Mutating a nanobody against an FHA domain-containing protein

The surface this nanobody covered in the starting model was a patch of beta strands and adjoining loops on an FHA domain-containing protein from Boreoeutheria. It mixed exposed hydrophobic side chains with acidic and other polar ones. All structures and outcomes here are model predictions, with no experimental test behind them.

Target sequence: MKAYLKSADGFFVLNKSTTIGKHVDSDLVLQSSDIDNHHALIEFNETEGSFVLQDFNSRNGTFVNECHIQNVAVKLIPGDILRFGSMGLTYELVIESPPQVSPASARSRMEMRGYAGARVQGRGWR

Starting nanobody: DVQLQESGGGLVQAGGSLRLSCAASGSISRFYVMGWWRQAPGKEREFVARITNFGTTILADSVKGRFTISIDSAENTLALQMNRLKPEDTAVYYCFAIDRDEYWGQGTQVTVSS

Structure prediction before any mutation:
Amino acid sequence: MKAYLKSADGFFVLNKSTTIGKHVDSDLVLQSSDIDNHHALIEFNETEGSFVLQDFNSRNGTFVNECHIQNVAVKLIPGDILRFGSMGLTYELVIESPPQVSPASARSRMEMRGYAGARVQGRGWR
Amino acid sequence: DVQLQESGGGLVQAGGSLRLSCAASGSISRFYVMGWWRQAPGKEREFVARITNFGTTILADSVKGRFTISIDSAENTLALQMNRLKPEDTAVYYCFAIDRDEYWGQGTQVTVSS
Repeated sequence: MKAYLKSADGFFVLNKSTTIGKHVDSDLVLQSSDIDNHHALIEFNETEGSFVLQDFNSRNGTFVNECHIQNVAVKLIPGDILRFGSMGLTYELVIESPPQVSPASARSRMEMRGYAGARVQGRGWR
Repeated sequence: DVQLQESGGGLVQAGGSLRLSCAASGSISRFYVMGWWRQAPGKEREFVARITNFGTTILADSVKGRFTISIDSAENTLALQMNRLKPEDTAVYYCFAIDRDEYWGQGTQVTVSS
């Protein structure tokens, strides 16, 4: 399985953990002026077989299919459109399976979750 | 207002082990990412390891298989277990934490003698 973010500027290959922000040490460095130095995190959850996106309580927001997520983690499915900040590029999550049908495209649509408050990893952050 | 304090540094022979700890003045559960960078004399800072609030760890290639990063929620500390130390691991080790803003400790010296 190979996963990446597709944008007008090209492709970024996703590994198990990807930090996103303007800071030079981010895994995905975004140049937009309205993105925080440390903006968001995408990680692969092996138990669910899906990527999860965590917003770092960003000043200008993180958006999935134009739905604002703030300081929460959400499950992603193939084809989801991501935007970081109020402006800038959109990124499509693309998952390429080996030569067989991708289980993520079939199941993840049925398991789409609402953008409720943070419930990942206990209560130490909000 | 967050203070990070490293401990556990020191002098050790090559092949030995050290355990670094990083204590936070507030609850460490507020952070999305915590980790370690190091800086050897005359070199730029080098990433060592990070752990996220999901428990996922990333280690630099140079330390994979030798170092382990973990969070002890009961002690409110971040730890770096360093095994099979080499002279090239000699550096000041800095704890960092991220909740959108970036916080750093003052550093702890690790010296590995041959």

Numbering runs sequentially along each chain, with no antibody scheme, and every mutation is on the nanobody. Each variant was built on the running best, initially the starting design, and compared with it.

R30S seemed not to matter for predicted binding. Neither arginine nor serine at this CDR1 position held a steady contact with the target. The pose shifted, bringing framework Trp37 against target Trp125 and letting CDR2 Asn53 hydrogen bond to target Gln54, but with no net benefit. The mutation was not kept.

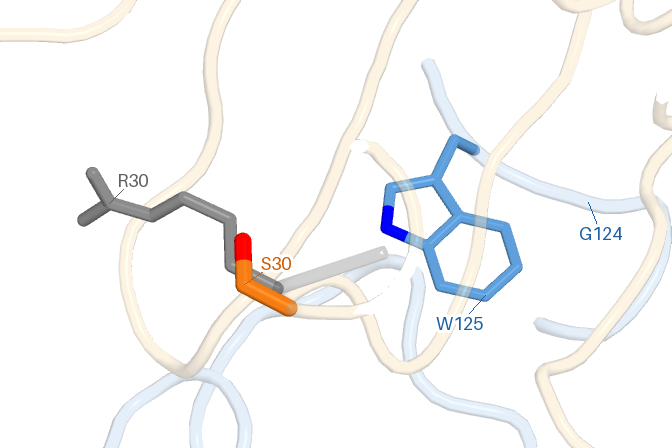
R30S near target Gly124 and Trp125, with the old side chain gray, the new one orange and target residues blue. Throughout, dashed lines are the polar contacts of just the one model drawn; some don't hold up in repeat predictions, and the text doesn't count them.

For R50N, the predicted binding call was much weaker than the running best. Arg50 in CDR2 had formed a salt bridge with target Asp27 and hydrogen bonds to both the side chain and backbone of target Ser17. Asparagine is shorter and uncharged, so it probably could not replace that network. The model found no convincing placement for the variant, and Arg50 stayed.

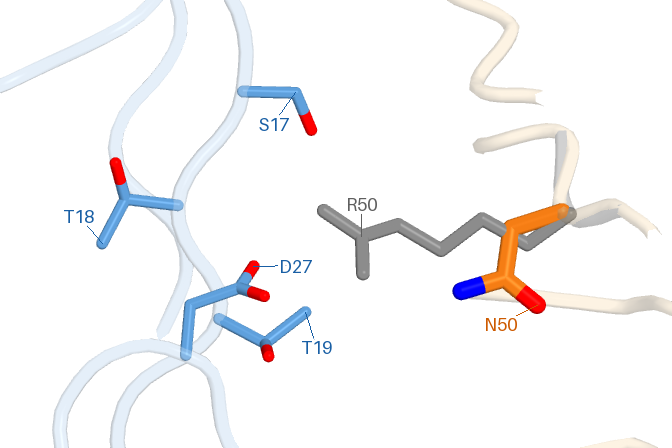
R50N laid onto the earlier pose, with target Ser17, Thr18, Thr19 and Asp27.

The way I read the predictions, V33E+D99Y was a large loss for binding. CDR1 Val33 had rested against target Phe56, which CDR3 Asp99 only grazed. A carboxylate beside that ring is a plausible problem, but so is the bulk of tyrosine. With no reliable pose I could not separate them, and both were dropped.

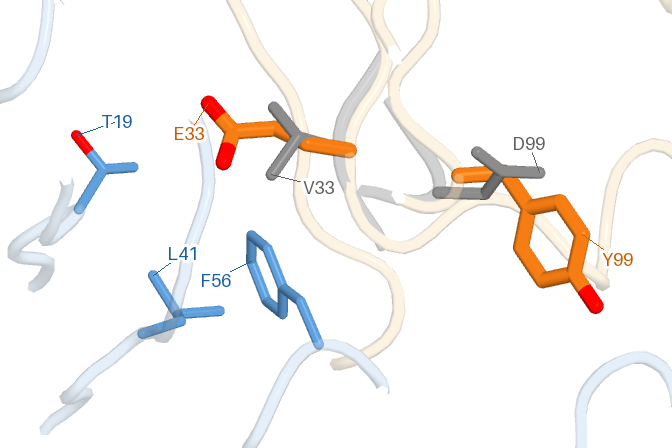
V33E+D99Y laid onto the earlier pose, with target Thr19, Leu41 and Phe56.

Y32W+T57Y fell far short of the running best in the predictions. CDR1 Tyr32 had lain against target Gln54 and Phe56 and hydrogen bonded to Asn71, while CDR2 Thr57 bonded through its backbone to target Lys16. Either larger ring might have crowded the interface, but the complex was too uncertain to say. Neither was kept.

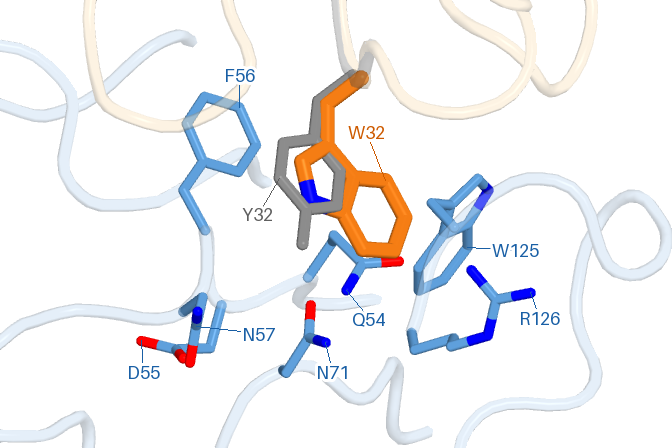
Y32W laid onto the earlier pose, with target Gln54, Phe56 and Asn71.

The N53Y variant was predicted to bind the target more strongly than the running best. Asn53 in CDR2 had only brushed target Leu41 and Gln54. Tyrosine hydrogen bonded to Gln54 and packed against both it and Trp125, in the target's C-terminal tail. Nanobody Ile28, Met34 and Ile51 also gathered around Trp125, although Val33 lost target Phe56 and Phe54 lost target Ala73. Enclosing the tryptophan probably outweighed those losses. This became the running best.

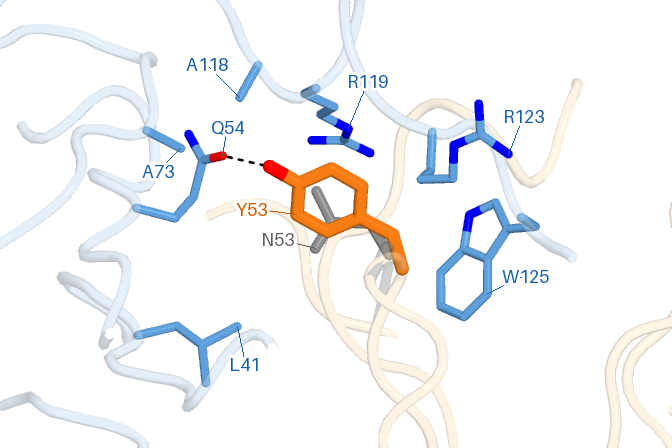
N53Y with target Leu41, Gln54, Arg123 and Trp125.

I28M appeared to make no difference to modelled binding. Methionine kept this CDR1 position's backbone hydrogen bond to target Trp125 but lost isoleucine's packing against it. Nanobody Phe54 regained target Ala73, perhaps compensating. Ile28 stayed.

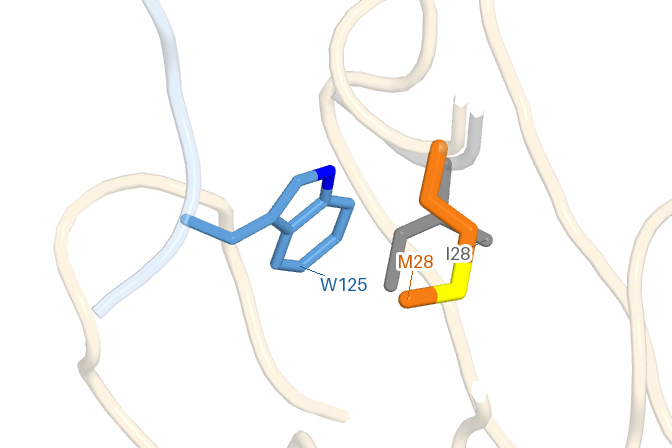
I28M beside target Trp125.

With D99V+D101N, the computed call was greatly weakened binding. These CDR3 aspartates had made only glancing contact with target Phe56 and His38, respectively, so their contacts did not explain why no dependable pose emerged. They may have supported the loop's shape or charge balance. Both aspartates were retained.

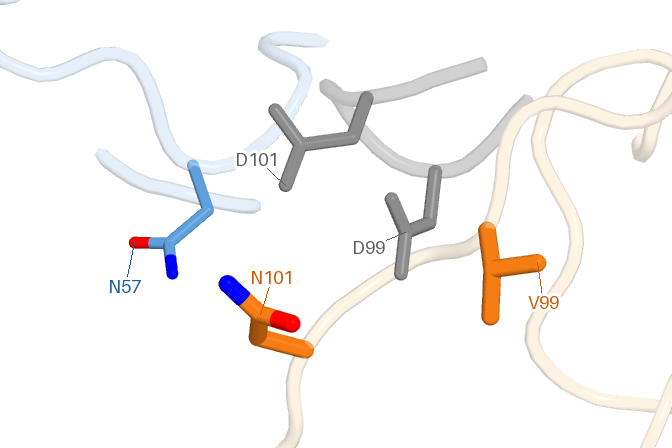
D99V+D101N laid onto the earlier pose, with target Asn57.

As I see it, S29D+V33I was a predicted gain for binding. In CDR1, Asp29 only skimmed target Arg123, Gly124 and Trp125, much as serine had skimmed Trp125. Ile33, one carbon larger than valine, restored packing on target Phe56, and nanobody Phe54 recovered target Ala73. The better hydrophobic fit looked the likelier cause, though this variant alone could not establish it. Both mutations were carried forward.

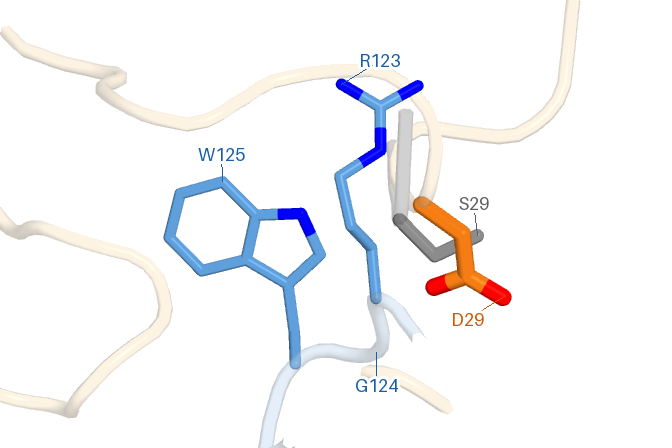
S29D with target Arg123, Gly124 and Trp125.

D29Q roughly matched the running best in the predictions. Glutamine at this CDR1 position packed against target Trp125 and hydrogen bonded to its backbone, while its own backbone bonded to target Arg123. That was more than aspartate had done, but exposed hydrogen bonds often just replace bonds to water, which may be why nothing was gained. Asp29 stayed.

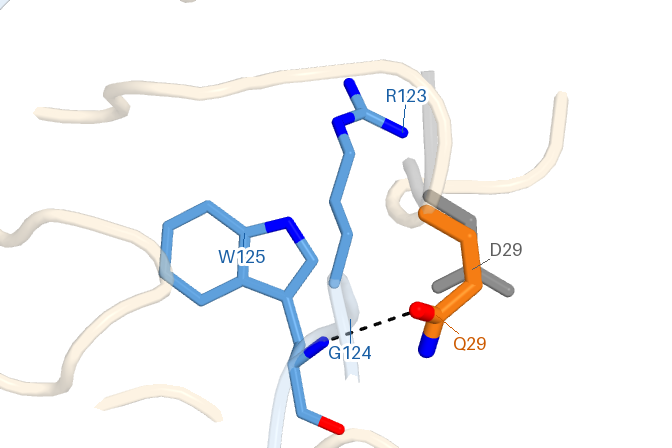
D29Q with target Arg123, Gly124 and Trp125.

The I28V variant was expected to bind less strongly than the running best. Valine kept both the backbone hydrogen bond and the packing between this CDR1 position and target Trp125, and nanobody Tyr53 added a contact with target Gly124. The contacts therefore did not explain the decline, though valine offers less hydrophobic surface than isoleucine or methionine. It was not kept.

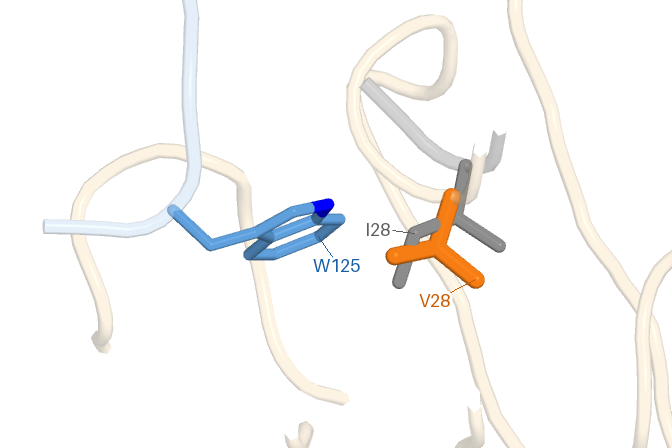
I28V beside target Trp125.

F54M+E102D seemed to help predicted binding. CDR2 Phe54 had spread across target Leu41, Glu43, Val52, Gln54, Ala73 and Tyr115, whereas methionine touched just Glu43 and Val52. In CDR3, Glu102 had hydrogen bonded to target His23 and His38; the shorter aspartate kept only His38 and also packed against it. Flexible methionine or a closer histidine contact may have fitted better, but neither mutation was tried alone. The pair became the running best.

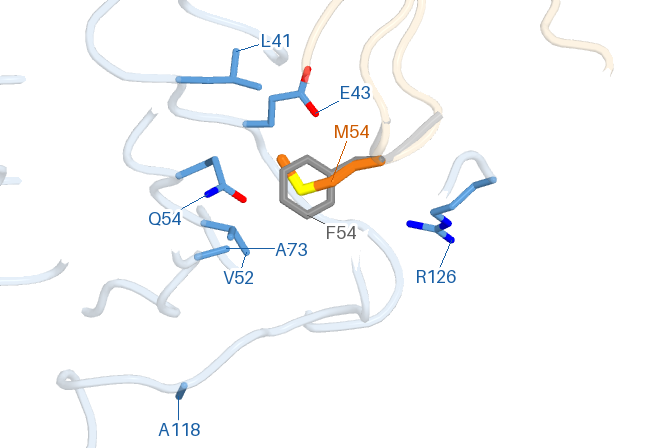
F54M with target Leu41, Glu43, Val52, Gln54 and Ala73.

For F31P, the modelled call was weaker binding. Phe31 in CDR1 had only grazed target Arg123 and Trp125, and proline made no lasting contact. The pose moved, however: nanobody Ile28 let go of Trp125, and Tyr32 lost its hydrogen bond to Arg123. Proline restricts the backbone and lacks an amide hydrogen, so it may have reshaped the loop holding the tail. Phe31 stayed.

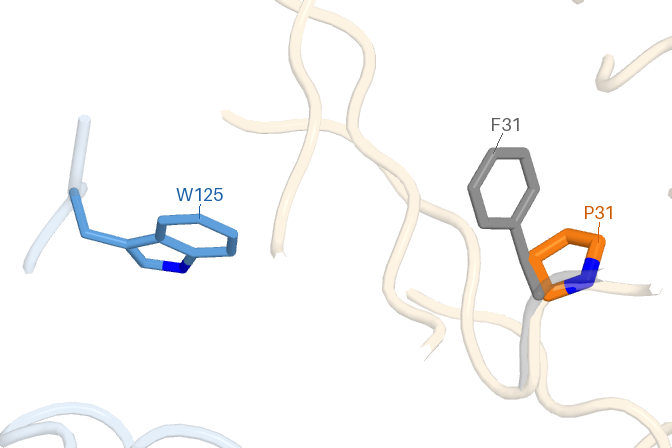
F31P near target Trp125.

To my eye, the predictions made I28A+Y32R a loss for binding. In CDR1, alanine lost isoleucine's hold on target Trp125. Arg32 kept tyrosine's contacts with target Gln54, Phe56 and Asn71 but lost those with Arg123, possibly through charge repulsion. Nanobody Ile51 and Tyr53 also released Trp125, and Arg100 ended up near the like-charged target Arg59. Either mutation could have loosened the tail, and both were discarded.

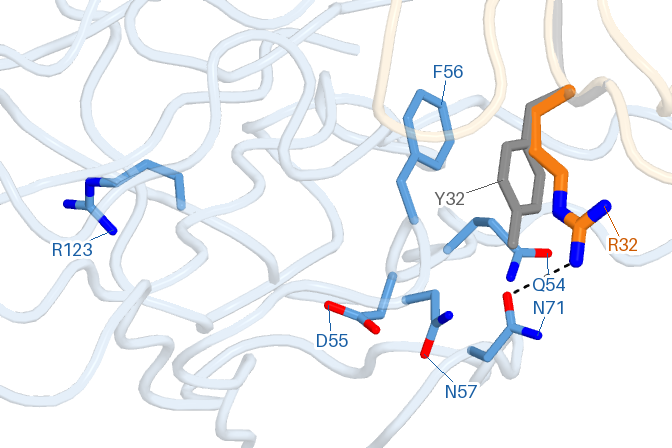
Y32R with target Gln54, Phe56, Asn71 and Arg123.

D29S+Y32F stood about level with the running best in the predictions. In CDR1, Ser29 remained at the fringe of the target's tail. Phe32 lost the hydrogen bonds to target Asn71 and Arg123 but still packed against Gln54, Phe56 and Arg123, and nanobody Phe31 gained a backbone bond to target Trp125. That suggested the ring mattered more than its hydroxyl. The running best was unchanged.

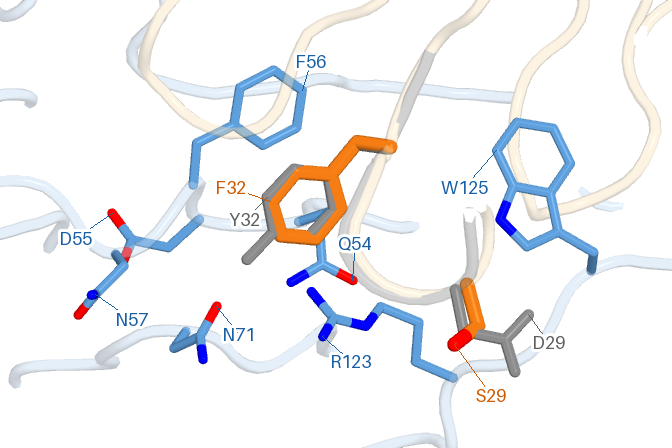
D29S+Y32F with target Gln54, Phe56, Asn71, Arg123 and Trp125.

The Y53W+I98G variant was predicted to bind far less strongly than the running best. Trp53 in CDR2 preserved most of tyrosine's contacts, losing a backbone bond to target Arg126. Gly98 gave up isoleucine's CDR3 packing against target His38 and Phe56. Nearby, nanobody Ile33 lost Phe56 and Asp102 lost its hydrogen bond to His38. I suspected the gap and flexibility left by glycine, though it was not tested separately. Neither mutation was kept.

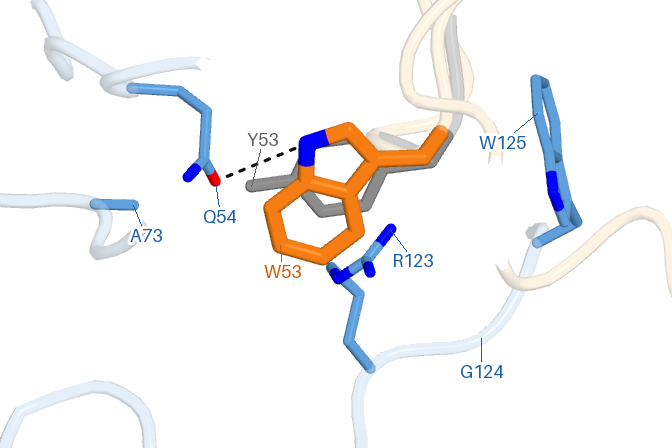
Y53W with target Gln54, Ala73, Arg123 and Trp125.

I28R+T56L seemed to hurt modelled binding badly. CDR1 Arg28 no longer held target Trp125, and nanobody Ile51 and Tyr32 lost target Trp125 and Arg123, respectively. In CDR2, Leu56 still lay against target Lys16 and Glu43 but lacked threonine's hydroxyl for bonding to Glu43. Either disruption could have contributed, and both mutations were dropped.

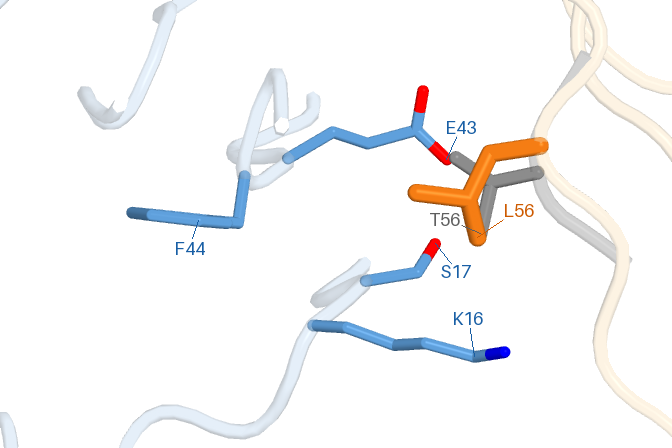
T56L with target Lys16, Ser17, Glu43 and Phe44.

For D29S alone, the predicted call was essentially unchanged binding. Serine, like aspartate, only brushed the target's tail from CDR1, and nanobody Tyr53 lost its backbone bond to target Arg126 at no evident cost. Since this reversed half of S29D+V33I, it pointed to V33I as the useful half, albeit in a later background. Asp29 stayed.

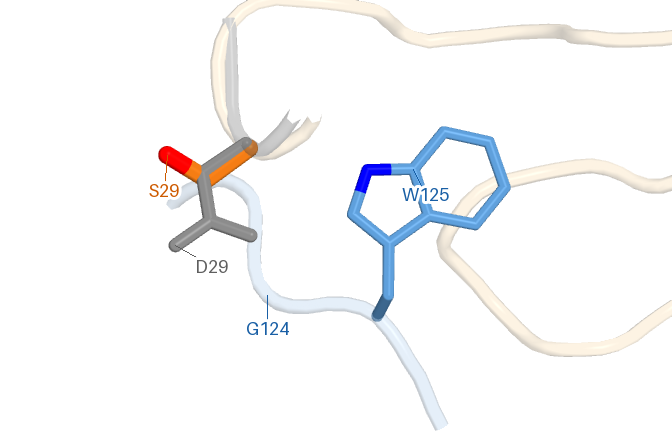
D29S with target Gly124 and Trp125.

My reading of R50N+R100L was a large predicted loss for binding, with no trustworthy pose. It removed the CDR2 arginine that bonded to target Ser17 and Asp27, plus the CDR3 arginine that lay against target Asp36 and bonded to the Asn57 backbone. R50N alone had already caused a similar drop, so this said little about Leu100. Both arginines stayed.

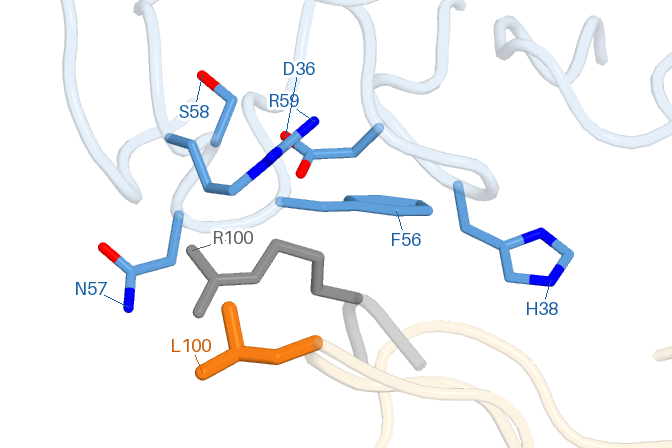
R100L laid onto the earlier pose, with target Asp36, His38, Asn57 and Arg59.

T52H+R100V ranked far below the running best in the predictions, and the model could not settle on a complex. CDR2 Thr52 had nestled against target Leu41 and Glu43, hydrogen bonding to the latter, and histidine may have been too bulky there. Valine in CDR3 could not offer arginine's reach or charge near target Asp36 and Asn57. The effects were inseparable, and neither was kept.

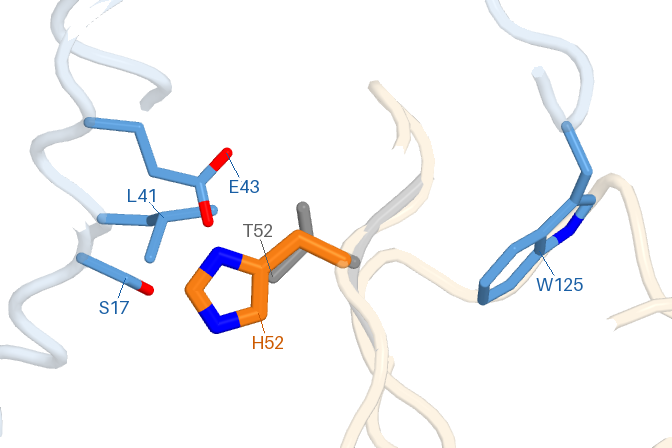
T52H laid onto the earlier pose, with target Ser17, Leu41, Glu43 and Trp125.

The overall best design carried S29D+V33I+N53Y+F54M+E102D. It was predicted to bind far better than the start, with a confidently modelled interface.

Final nanobody: DVQLQESGGGLVQAGGSLRLSCAASGSIDRFYIMGWWRQAPGKEREFVARITYMGTTILADSVKGRFTISIDSAENTLALQMNRLKPEDTAVYYCFAIDRDDYWGQGTQVTVSS

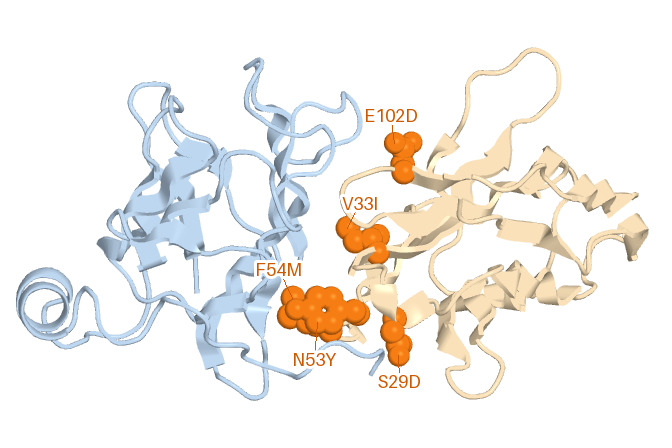
The final complex, with the target pale blue, the nanobody pale orange and the side chains that differ from the start as orange spheres.

For this target, the predictions favored keeping nanobody Arg50 against target Ser17 and Asp27, and small hydroxyl-bearing side chains at nanobody positions 52 and 56 beside target Glu43. They favored covering target Phe56 with an aromatic ring at 32 and isoleucines at 33 and 98. Tyr53 gave the clearest single gain, linking target Gln54 to Trp125, with a sizeable hydrophobic residue at 28 helping to hold that tryptophan. Met54 and Asp102 were favored as a pair, while positions 29 and 30 tolerated the polar swaps tried.

The predictions argued against asparagine at 50, valine at 28 and proline at 31. On evidence from paired mutations only, they also discouraged putting glutamate or glycine against target Phe56, enlarging nanobody residues 32, 52 or 57, and replacing the CDR3 residues Asp99, Arg100 and Asp101.